Nanobody mutations against a pyridoxamine 5'-phosphate oxidase N-terminal domain-containing protein

The target is a pyridoxamine 5'-phosphate oxidase N-terminal domain-containing protein from Mycobacteriaceae; the sequence shown may be one domain of it.

Target sequence: MGANLPVPTFDEVCAAKYVLLTTYTKDGRAKPAAVWAAPEDGELLVWTETTSWKVRRIRNTPRVSLAICDVRGKVRSGEIEGTARVLDTEGTQRARAAITRKYGLLGWVLVKASVVRRGSSGTIGLAVTA

Starting nanobody, numbered sequentially along the chain: QVQLQESGGGLVQAGGSLRLSCAASGRTSGIYSMGWFRQAPGKEREFVATIVWGDGSTYYTDSVKGRFTISRDNAKNTVYLQMNSLKPDDTAVYYCAAIKRLGDSILPGSYKRYWGQGTQVTVSS

A model of the two together, with the target as the first chain:
């Protein structure tokens, strides 16, 4: 936790290359992870595995925290609070497109390779508002 | 570890063709894609073409579409770049690149990129 680091605005989180998304268990334990994330229309779209525990946690507890981090999840900022929801098929396609747009060739390769490996239903989008 | 070995570079007149090859060896399990970048003198390394290993999907930078074709031989862990209608602006060192997954997650830290040593392509007018 970067307790002494400046707290970012939501716009600053949206502009960061990597975002640390913290989800919570029912009993309130924090579970942070660095995630692929890209802004669209005032929301932060996250792309992740459908069977990920973060997806299950969000379905139960929509409150999340956001911070700026490096590729490995090392915090570079303080935290802000947000609300997450799991996206349907259309929303997931928007998340994939946003990731491709933000991360360029790497984004395209990872989305394509993951859909080939896992099927179209094996990954899912999340939307976070603050 | 993945080692990438390029071949096929050389000198060619404008309008001509070359075929580049890149063979991957070592721990090649988990390669997601292989492709090509190029670097002209005084410029940053730029993307040219890539092929996704699982289904053969391809992607090209705009300046080479219709002239360059990327293909693969899965049995040999080899990718090819057929370069037709070459222009002086295609002159560069061409680098093979591979993206390999490090595990089953799709988190940002779960991938690594590997580079070859490069092969020179020179297109004279």
């Amino acid at each position: 936790m970067g307790a002494n680091l400046p707290v970012p605005t939501f716009d600053e989180v949206c502009a960061a290359k990597y975002v640390l998304l913290t989800t919570y268990t029912k009993d309130g334990r924090a579970k942070p992870a660095a995630v692929w994330a890209a802004p669209e229309d005032g929301e932060l779209l996250v792309w992740t595995e459908t069977t990920s525990w973060k997806v299950r946690r969000i379905r139960n507890t929509p409150r999340v925290s956001l911070a700026i981090c490096d590729v490995r999840g090392k915090v570079r900022s303080g935290e802000i609070e947000g609300t997450a929801r799991v996206l349907d098929t259309e929303g997931t396609q928007r998340a994939r497109a946003a990731i491709t747009r933000k991360y360029g060739l790497l984004g395209w390769v990872l989305v394509k390779a993951s859909v080939v490996r896992r099927g179209s239903s094996g990954t899912i989008g999340l939307a976070v508002t603050a | 570890q993945v080692q990438l070995q390029e071949s096929g570079g050389g000198l060619v007149q404008a309008g001509g063709s070359l075929r580049l090859s890149c063979a991957a060896s070592g721990r090649t399990s988990g390669i997601y894609s292989m492709g090509w970048f190029r670097q002209a003198p005084g410029k940053e390394r730029e993307f040219v073409a890539t092929i996704v290993w699982g289904d053969g999907s391809t992607y090209y930078t705009d300046s080479v579409k219709g002239r360059f074709t990327i293909s693969r031989d899965n049995a040999k862990n080899t990718v090819y770049l057929q370069m037709n209608s070459l222009k002086p602006d295609d002159t560069a060192v061409y680098y093979c690149a591979a993206i390999k997954r490090l595990g089953d997650s799709i988190l940002p830290g779960s991938y690594k990129r590997y580079w070859g040593q490069g092969t020179q392509v020179t297109v004279s007018s």

Structures and outcomes alike are computed, not measured: calculation alone judges whether a mutation strengthens, weakens or preserves binding.

1. Candidate 1 combines two CDR3 mutations, I106A and P108A, in the starting design. The pair is predicted to be strongly deleterious, and the working design stays unchanged. Before the change, the backbone of Ile106 hydrogen-bonds to target Trp36 and Glu49 while its side chain lies against Trp47, Thr48 and Glu49. Pro108 sits against Tyr18, Ala34, Val35 and Trp36. With both alanines, the complex is no longer placed with confidence. Lost hydrophobic surface is a likely reason, but the pair cannot show which position matters more.

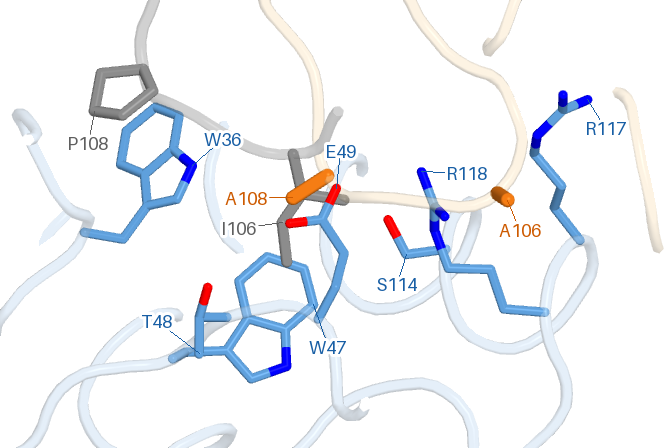
Close-up of I106A and P108A, laid onto the earlier design's pose, with old side chains gray, new ones orange and target residues Trp36, Trp47, Thr48, Glu49, Ser114, Arg117 and Arg118 blue. Dashes in these pictures mark polar contacts in a single prediction; the text goes by what most predictions agree on, which may be fewer bonds.

2. Candidate 2 carries S57Q, in CDR2. It is computed to be strongly unfavorable and is not kept. In the working design, Ser57 rests against target Trp108 and hydrogen-bonds to Lys112, both on helices. With Gln57 the model gives no reliable placement, so no replacement contacts can be read. Glutamine is also polar, so its greater size is the likelier problem.

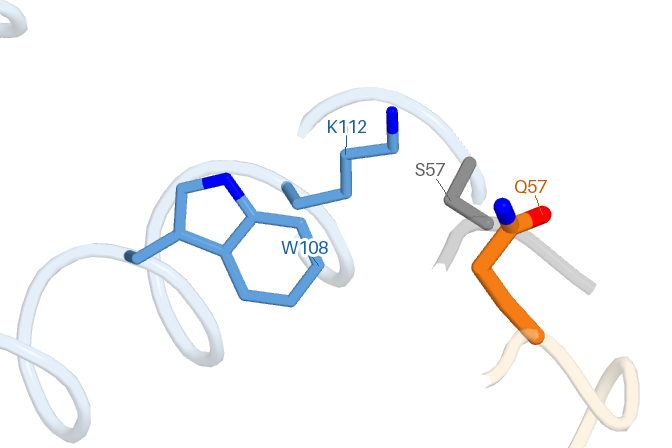
Close-up of S57Q with target residues Trp108 and Lys112.

3. Candidate 3 joins T50Y in CDR2 to P108W in CDR3. Together they are predicted to be strongly deleterious, and the working design is retained. Thr50 touches target Leu105, Trp108 and Val109 only lightly, whereas Pro108 is well packed among Tyr18, Ala34, Val35 and Trp36. The modelled complex loses its confident arrangement. Both new side chains are much bulkier than the old ones, which may be the cause, though this candidate does not separate them.

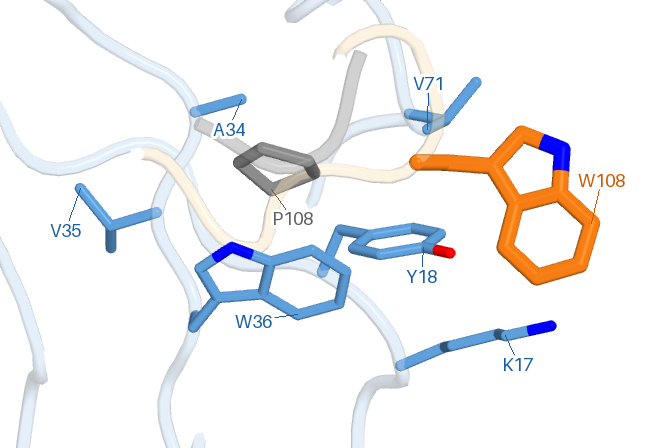
Close-up of P108W, laid onto the earlier design's pose, with target residues Lys17, Tyr18, Ala34, Val35, Trp36 and Val71.

4. Candidate 4 carries two CDR3 mutations, I99L and L107E. The combination is computed to be favorable, and both mutations enter the working design. Ile99 sits against target Val109; Leu99 keeps that contact and adds Leu106. Leu107 only grazes Ala34, Trp36 and Lys54, and Glu107 has similarly light contact with Ala34 and Trp36. The added hydrophobic contact of Leu99 may help, but the benefit cannot be assigned to either mutation alone.

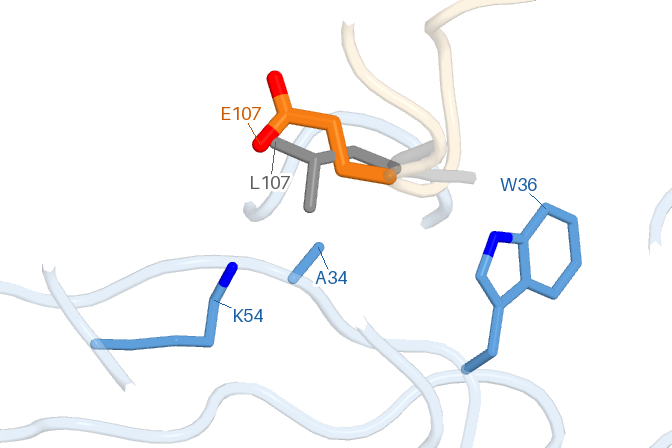
Close-up of L107E with target residues Ala34, Trp36 and Lys54.

5. Candidate 5 carries G109F, in CDR3. The mutation is predicted to be strongly deleterious, so Gly109 stays. Glycine has no side chain beyond a hydrogen, and here it makes only slight contact with target Val71, in a loop. Once phenylalanine takes its place, the complex is not modelled with confidence. A large aromatic ring probably has too little room at this position.

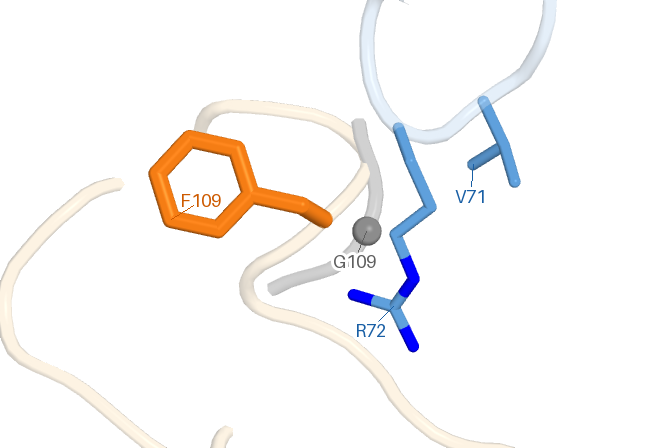
Close-up of G109F with target residues Val71 and Arg72.

6. Candidate 6 carries T58V, in CDR2, and is computed to be neutral. The working design does not change. Thr58 brushes target Trp108, and Val58 does the same. The two side chains are close in size, and with so little contact at stake, exchanging a hydroxyl for a methyl group plausibly matters little.

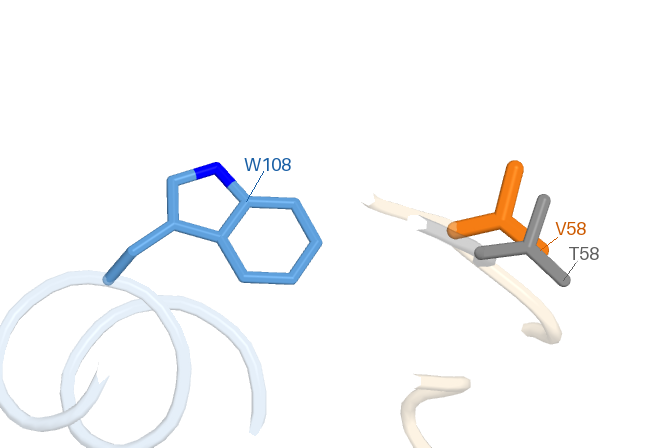
Close-up of T58V with target residue Trp108.

7. Candidate 7 carries V52I, in CDR2. This mutation is predicted to be beneficial and joins the working design. Val52 already lies against target Trp108, Lys112 and Ala113. Ile52 keeps all of these neighbors and reaches Val109 as well. The slightly larger aliphatic side chain likely covers more of the helical, largely nonpolar surface.

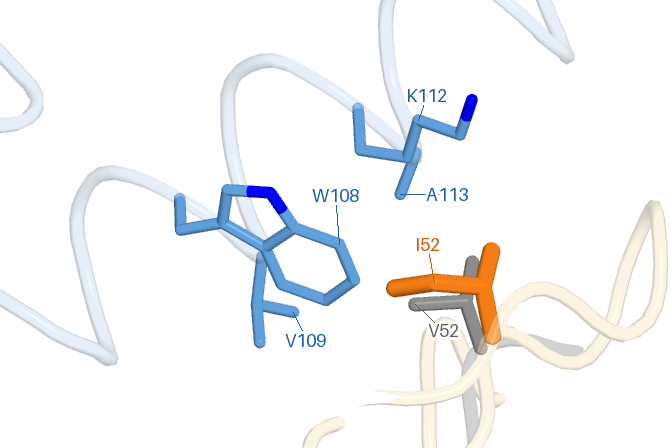
Close-up of V52I with target residues Trp108, Val109, Lys112 and Ala113.

8. Candidate 8 carries I106T, in CDR3. It is computed to be unfavorable, though not drastically so, and Ile106 is kept. The backbone hydrogen bonds to target Trp36 and Glu49 survive the mutation. Thr106 also gains a hydrogen bond to Glu49, but it gives up packing against Thr48 and Arg118, and binder Tyr111 loses contact with Leu106. The smaller, more polar side chain probably does not repay the lost hydrophobic contact.

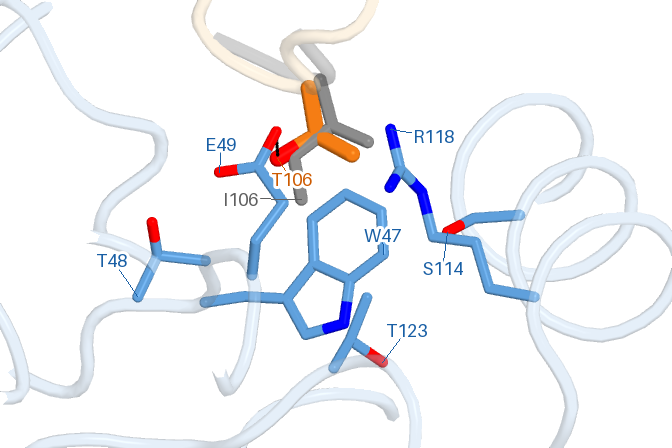
Close-up of I106T with target residues Trp47, Thr48, Glu49, Ser114, Arg118 and Thr123.

9. Candidate 9 carries R101L, in CDR3. The prediction is neutral, and Arg101 remains. Arg101 lies against target Arg117, a residue of the same charge. Leu101 removes that repulsion but makes only faint contact with Arg117 and Arg118. Elsewhere, binder Tyr32 gains a hydrogen bond to Ser114, while Asp104 loses its salt bridge with Arg117. These gains and losses may roughly cancel.

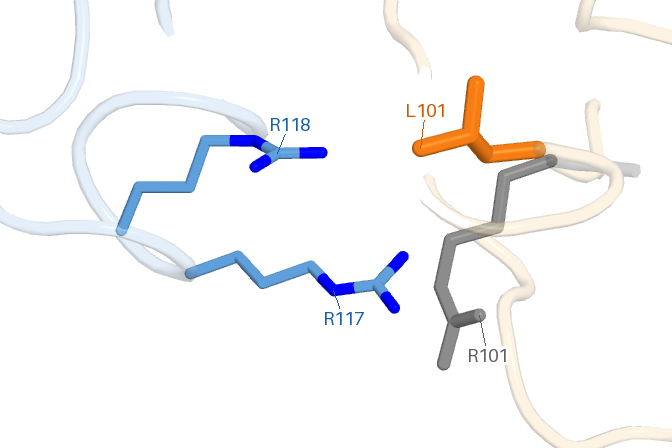
Close-up of R101L with target residues Arg117 and Arg118.

10. Candidate 10 carries R101D at the same CDR3 position. It too is computed to be neutral, leaving the working design as it is. Asp101 replaces like charge with opposite charge and forms salt bridges with target Arg117 and Arg118. Binder Asp104, however, loses its own salt bridge with Arg117 and its backbone hydrogen bond to Arg118. The new acid may largely take over a role that Asp104 already fills.

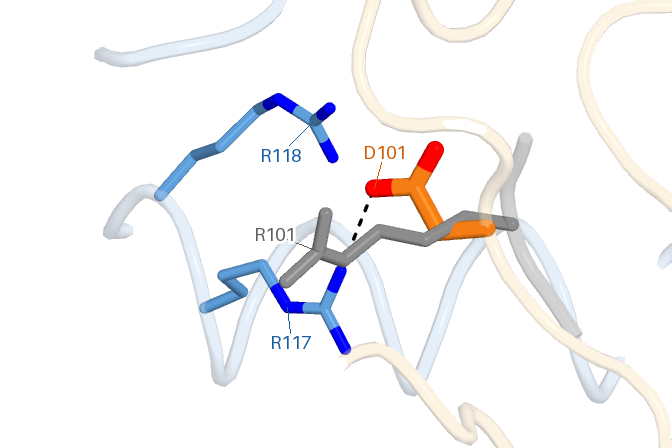
Close-up of R101D with target residues Arg117 and Arg118.

11. Candidate 11 carries P108W alone, in CDR3. It is predicted to be strongly deleterious, and Pro108 is retained. Pro108 nestles against target Tyr18, Ala34, Val35 and Trp36; with Trp108, a confident placement of the complex disappears. Tryptophan is nonpolar too, so size or shape is the likelier obstacle. The single mutation is enough to account for the poor result of candidate 3, where T50Y accompanied it.

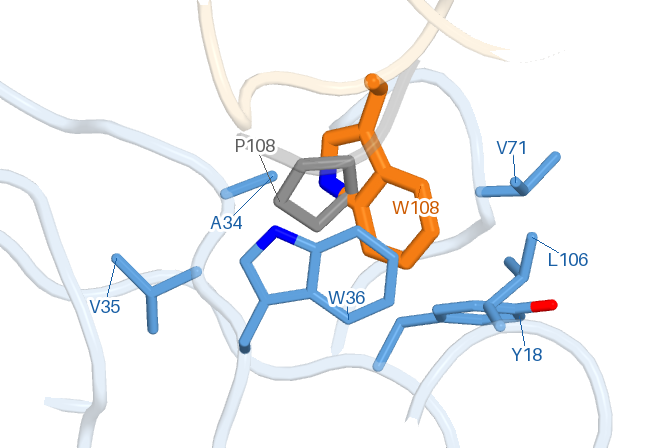
Close-up of P108W with target residues Tyr18, Ala34, Val35, Trp36, Val71 and Leu106.

12. Candidate 12 pairs G109T with R113K, both in CDR3. The pair is computed to be strongly unfavorable, and neither mutation is adopted. Thr109 gains a backbone hydrogen bond to target Arg72 and packs against it, and binder Leu99 gains contact with Leu110. Arg113 had only light contact with Leu106, and Lys113 has no steady contact. The visible contacts do not explain so large a loss, and the two mutations are not separated.

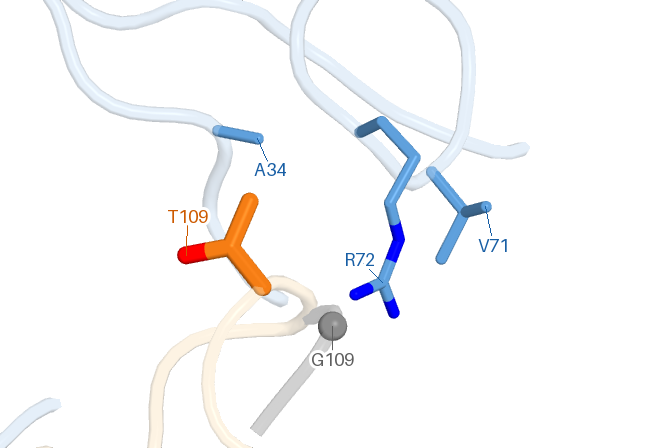
Close-up of G109T with target residues Ala34, Val71 and Arg72.

13. Candidate 13 carries S57W, in CDR2. It is predicted to be strongly deleterious, so Ser57 stays. Trp57 lies against target Lys112 but loses the hydrogen bond to it, along with the contact to Trp108. In CDR3, Arg101 no longer packs against Arg117, and Asp104 loses its salt bridge with that residue. The bulky ring probably forces a less favorable fit, with effects beyond its own position.

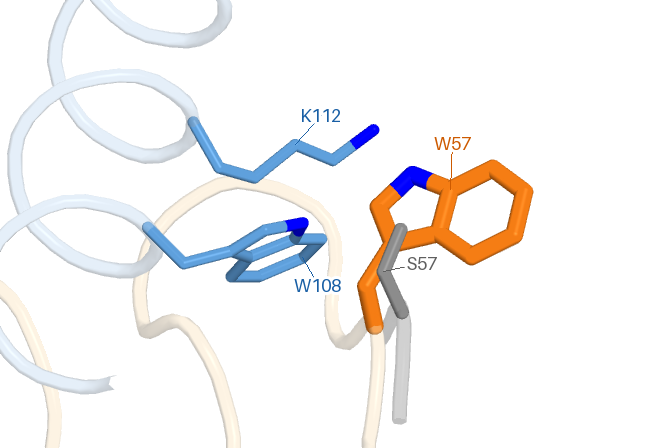
Close-up of S57W with target residues Trp108 and Lys112.

14. Candidate 14 combines Y32F in CDR1 with R101E in CDR3. Together they are computed to be neutral and are not carried forward. Phe32 keeps Tyr32's contacts with target Leu110 and Ala113 and adds Val109. Glu101 forms salt bridges with Arg117 and Arg118. Against this, binder Leu99 loses Leu106, and Asp104 loses its backbone hydrogen bond to Arg118. The changes may offset one another, but the individual effects remain unknown.

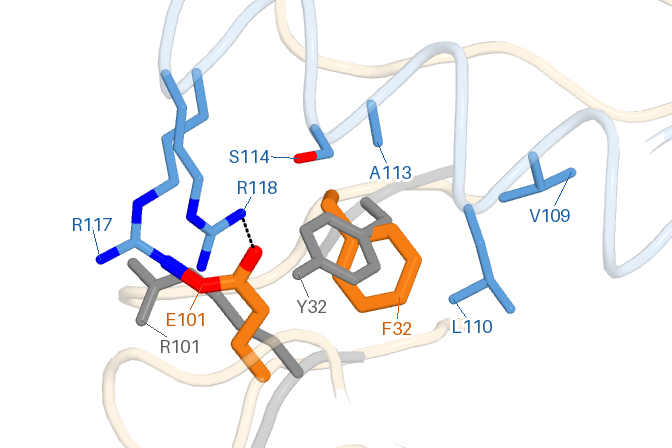
Close-up of Y32F and R101E with target residues Val109, Leu110, Ala113, Ser114, Arg117 and Arg118.

15. Candidate 15 carries L99R and R101W, both in CDR3. The prediction for the pair is neutral, and the working design stands. Leu99 lies against target Leu106 and Val109, whereas Arg99 meets Leu105, Leu106 and Val109 only lightly. Trp101 packs against Leu110, Ala113 and Arg117. The new aromatic contacts may compensate for weaker packing at position 99, though the pair cannot confirm it.

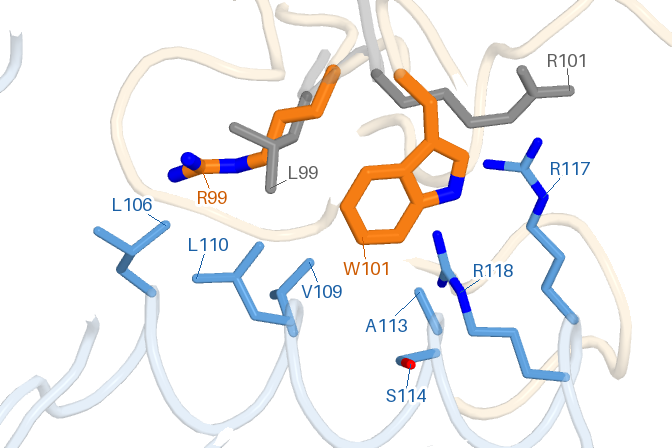
Close-up of L99R and R101W with target residues Leu106, Val109, Leu110, Ala113, Ser114, Arg117 and Arg118.

16. Candidate 16 carries Y32I, in CDR1. It is computed to be favorable and enters the working design. Tyr32 sits against target Leu110 and Ala113; Ile32 keeps Ala113 and exchanges Leu110 for Val109. Binder Leu99 loses its contacts with Leu106 and Val109, and Tyr111 loses Leu106. The contacts therefore do not clearly explain the gain, though a compact aliphatic side chain may suit this nonpolar patch better than an aromatic ring.

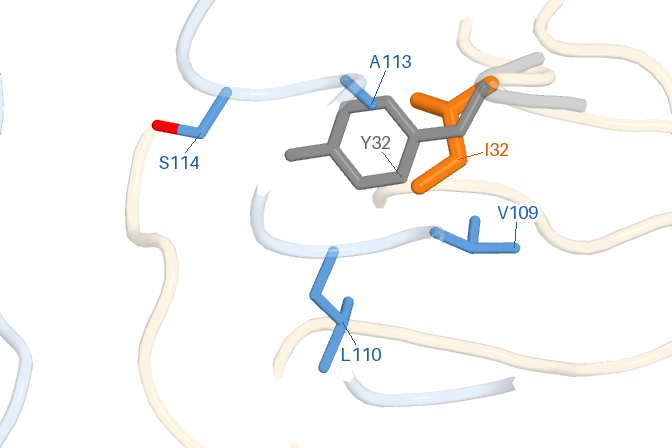
Close-up of Y32I with target residues Val109, Leu110, Ala113 and Ser114.

The best design overall is the one from candidate 16, carrying Y32I, V52I, I99L and L107E. It is predicted to be far better than the starting design, and its interface is modelled with confidence.

Final nanobody: QVQLQESGGGLVQAGGSLRLSCAASGRTSGIISMGWFRQAPGKEREFVATIIWGDGSTYYTDSVKGRFTISRDNAKNTVYLQMNSLKPDDTAVYYCAALKRLGDSIEPGSYKRYWGQGTQVTVSS

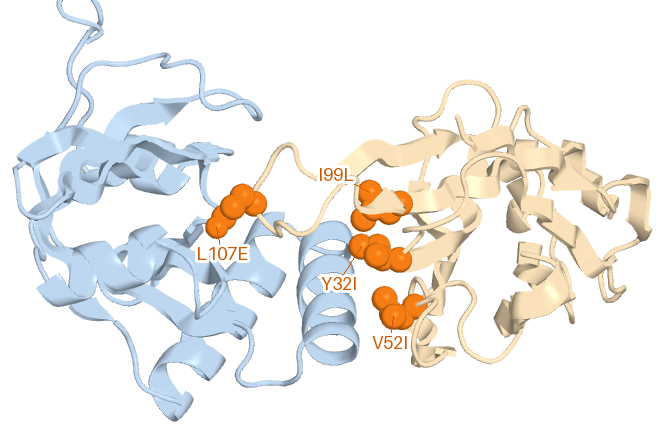
The whole final complex, with the target pale blue, the binder pale orange and the side chains that differ from the start shown as orange spheres.

What this target wants from a binder

The predictions favor a nonpolar core with charged contacts around it. Against the target helix around Val109 and Ala113, they favor isoleucine at positions 32 and 52. Ser57 should stay small: both glutamine and tryptophan are predicted to be strongly deleterious there, and serine keeps its contacts with Trp108 and Lys112. Nearby, Asp55 forms a salt bridge with Lys112, while Phe47 and Tyr59 add aromatic contact; none of these three is tested.

In CDR3, Ile106 and Pro108 lie along Trp36 and its neighbors. The predictions favor a full-sized hydrophobic side chain at 106 and proline at 108, where tryptophan is strongly disfavored. Gly109 is best left alone: phenylalanine fares very poorly, and threonine does too, although R113K accompanies it.

Charge calls for more caution. Asp104 pairs with Arg117 in the final model, but replacing Arg101 with leucine or aspartate is predicted to be neutral, so removing like charge there brings no clear gain. Glu107 pairs with Lys54 in the final model, yet it lies near Glu49 and arrived together with I99L, so its own value is unproven, as is that of Leu99.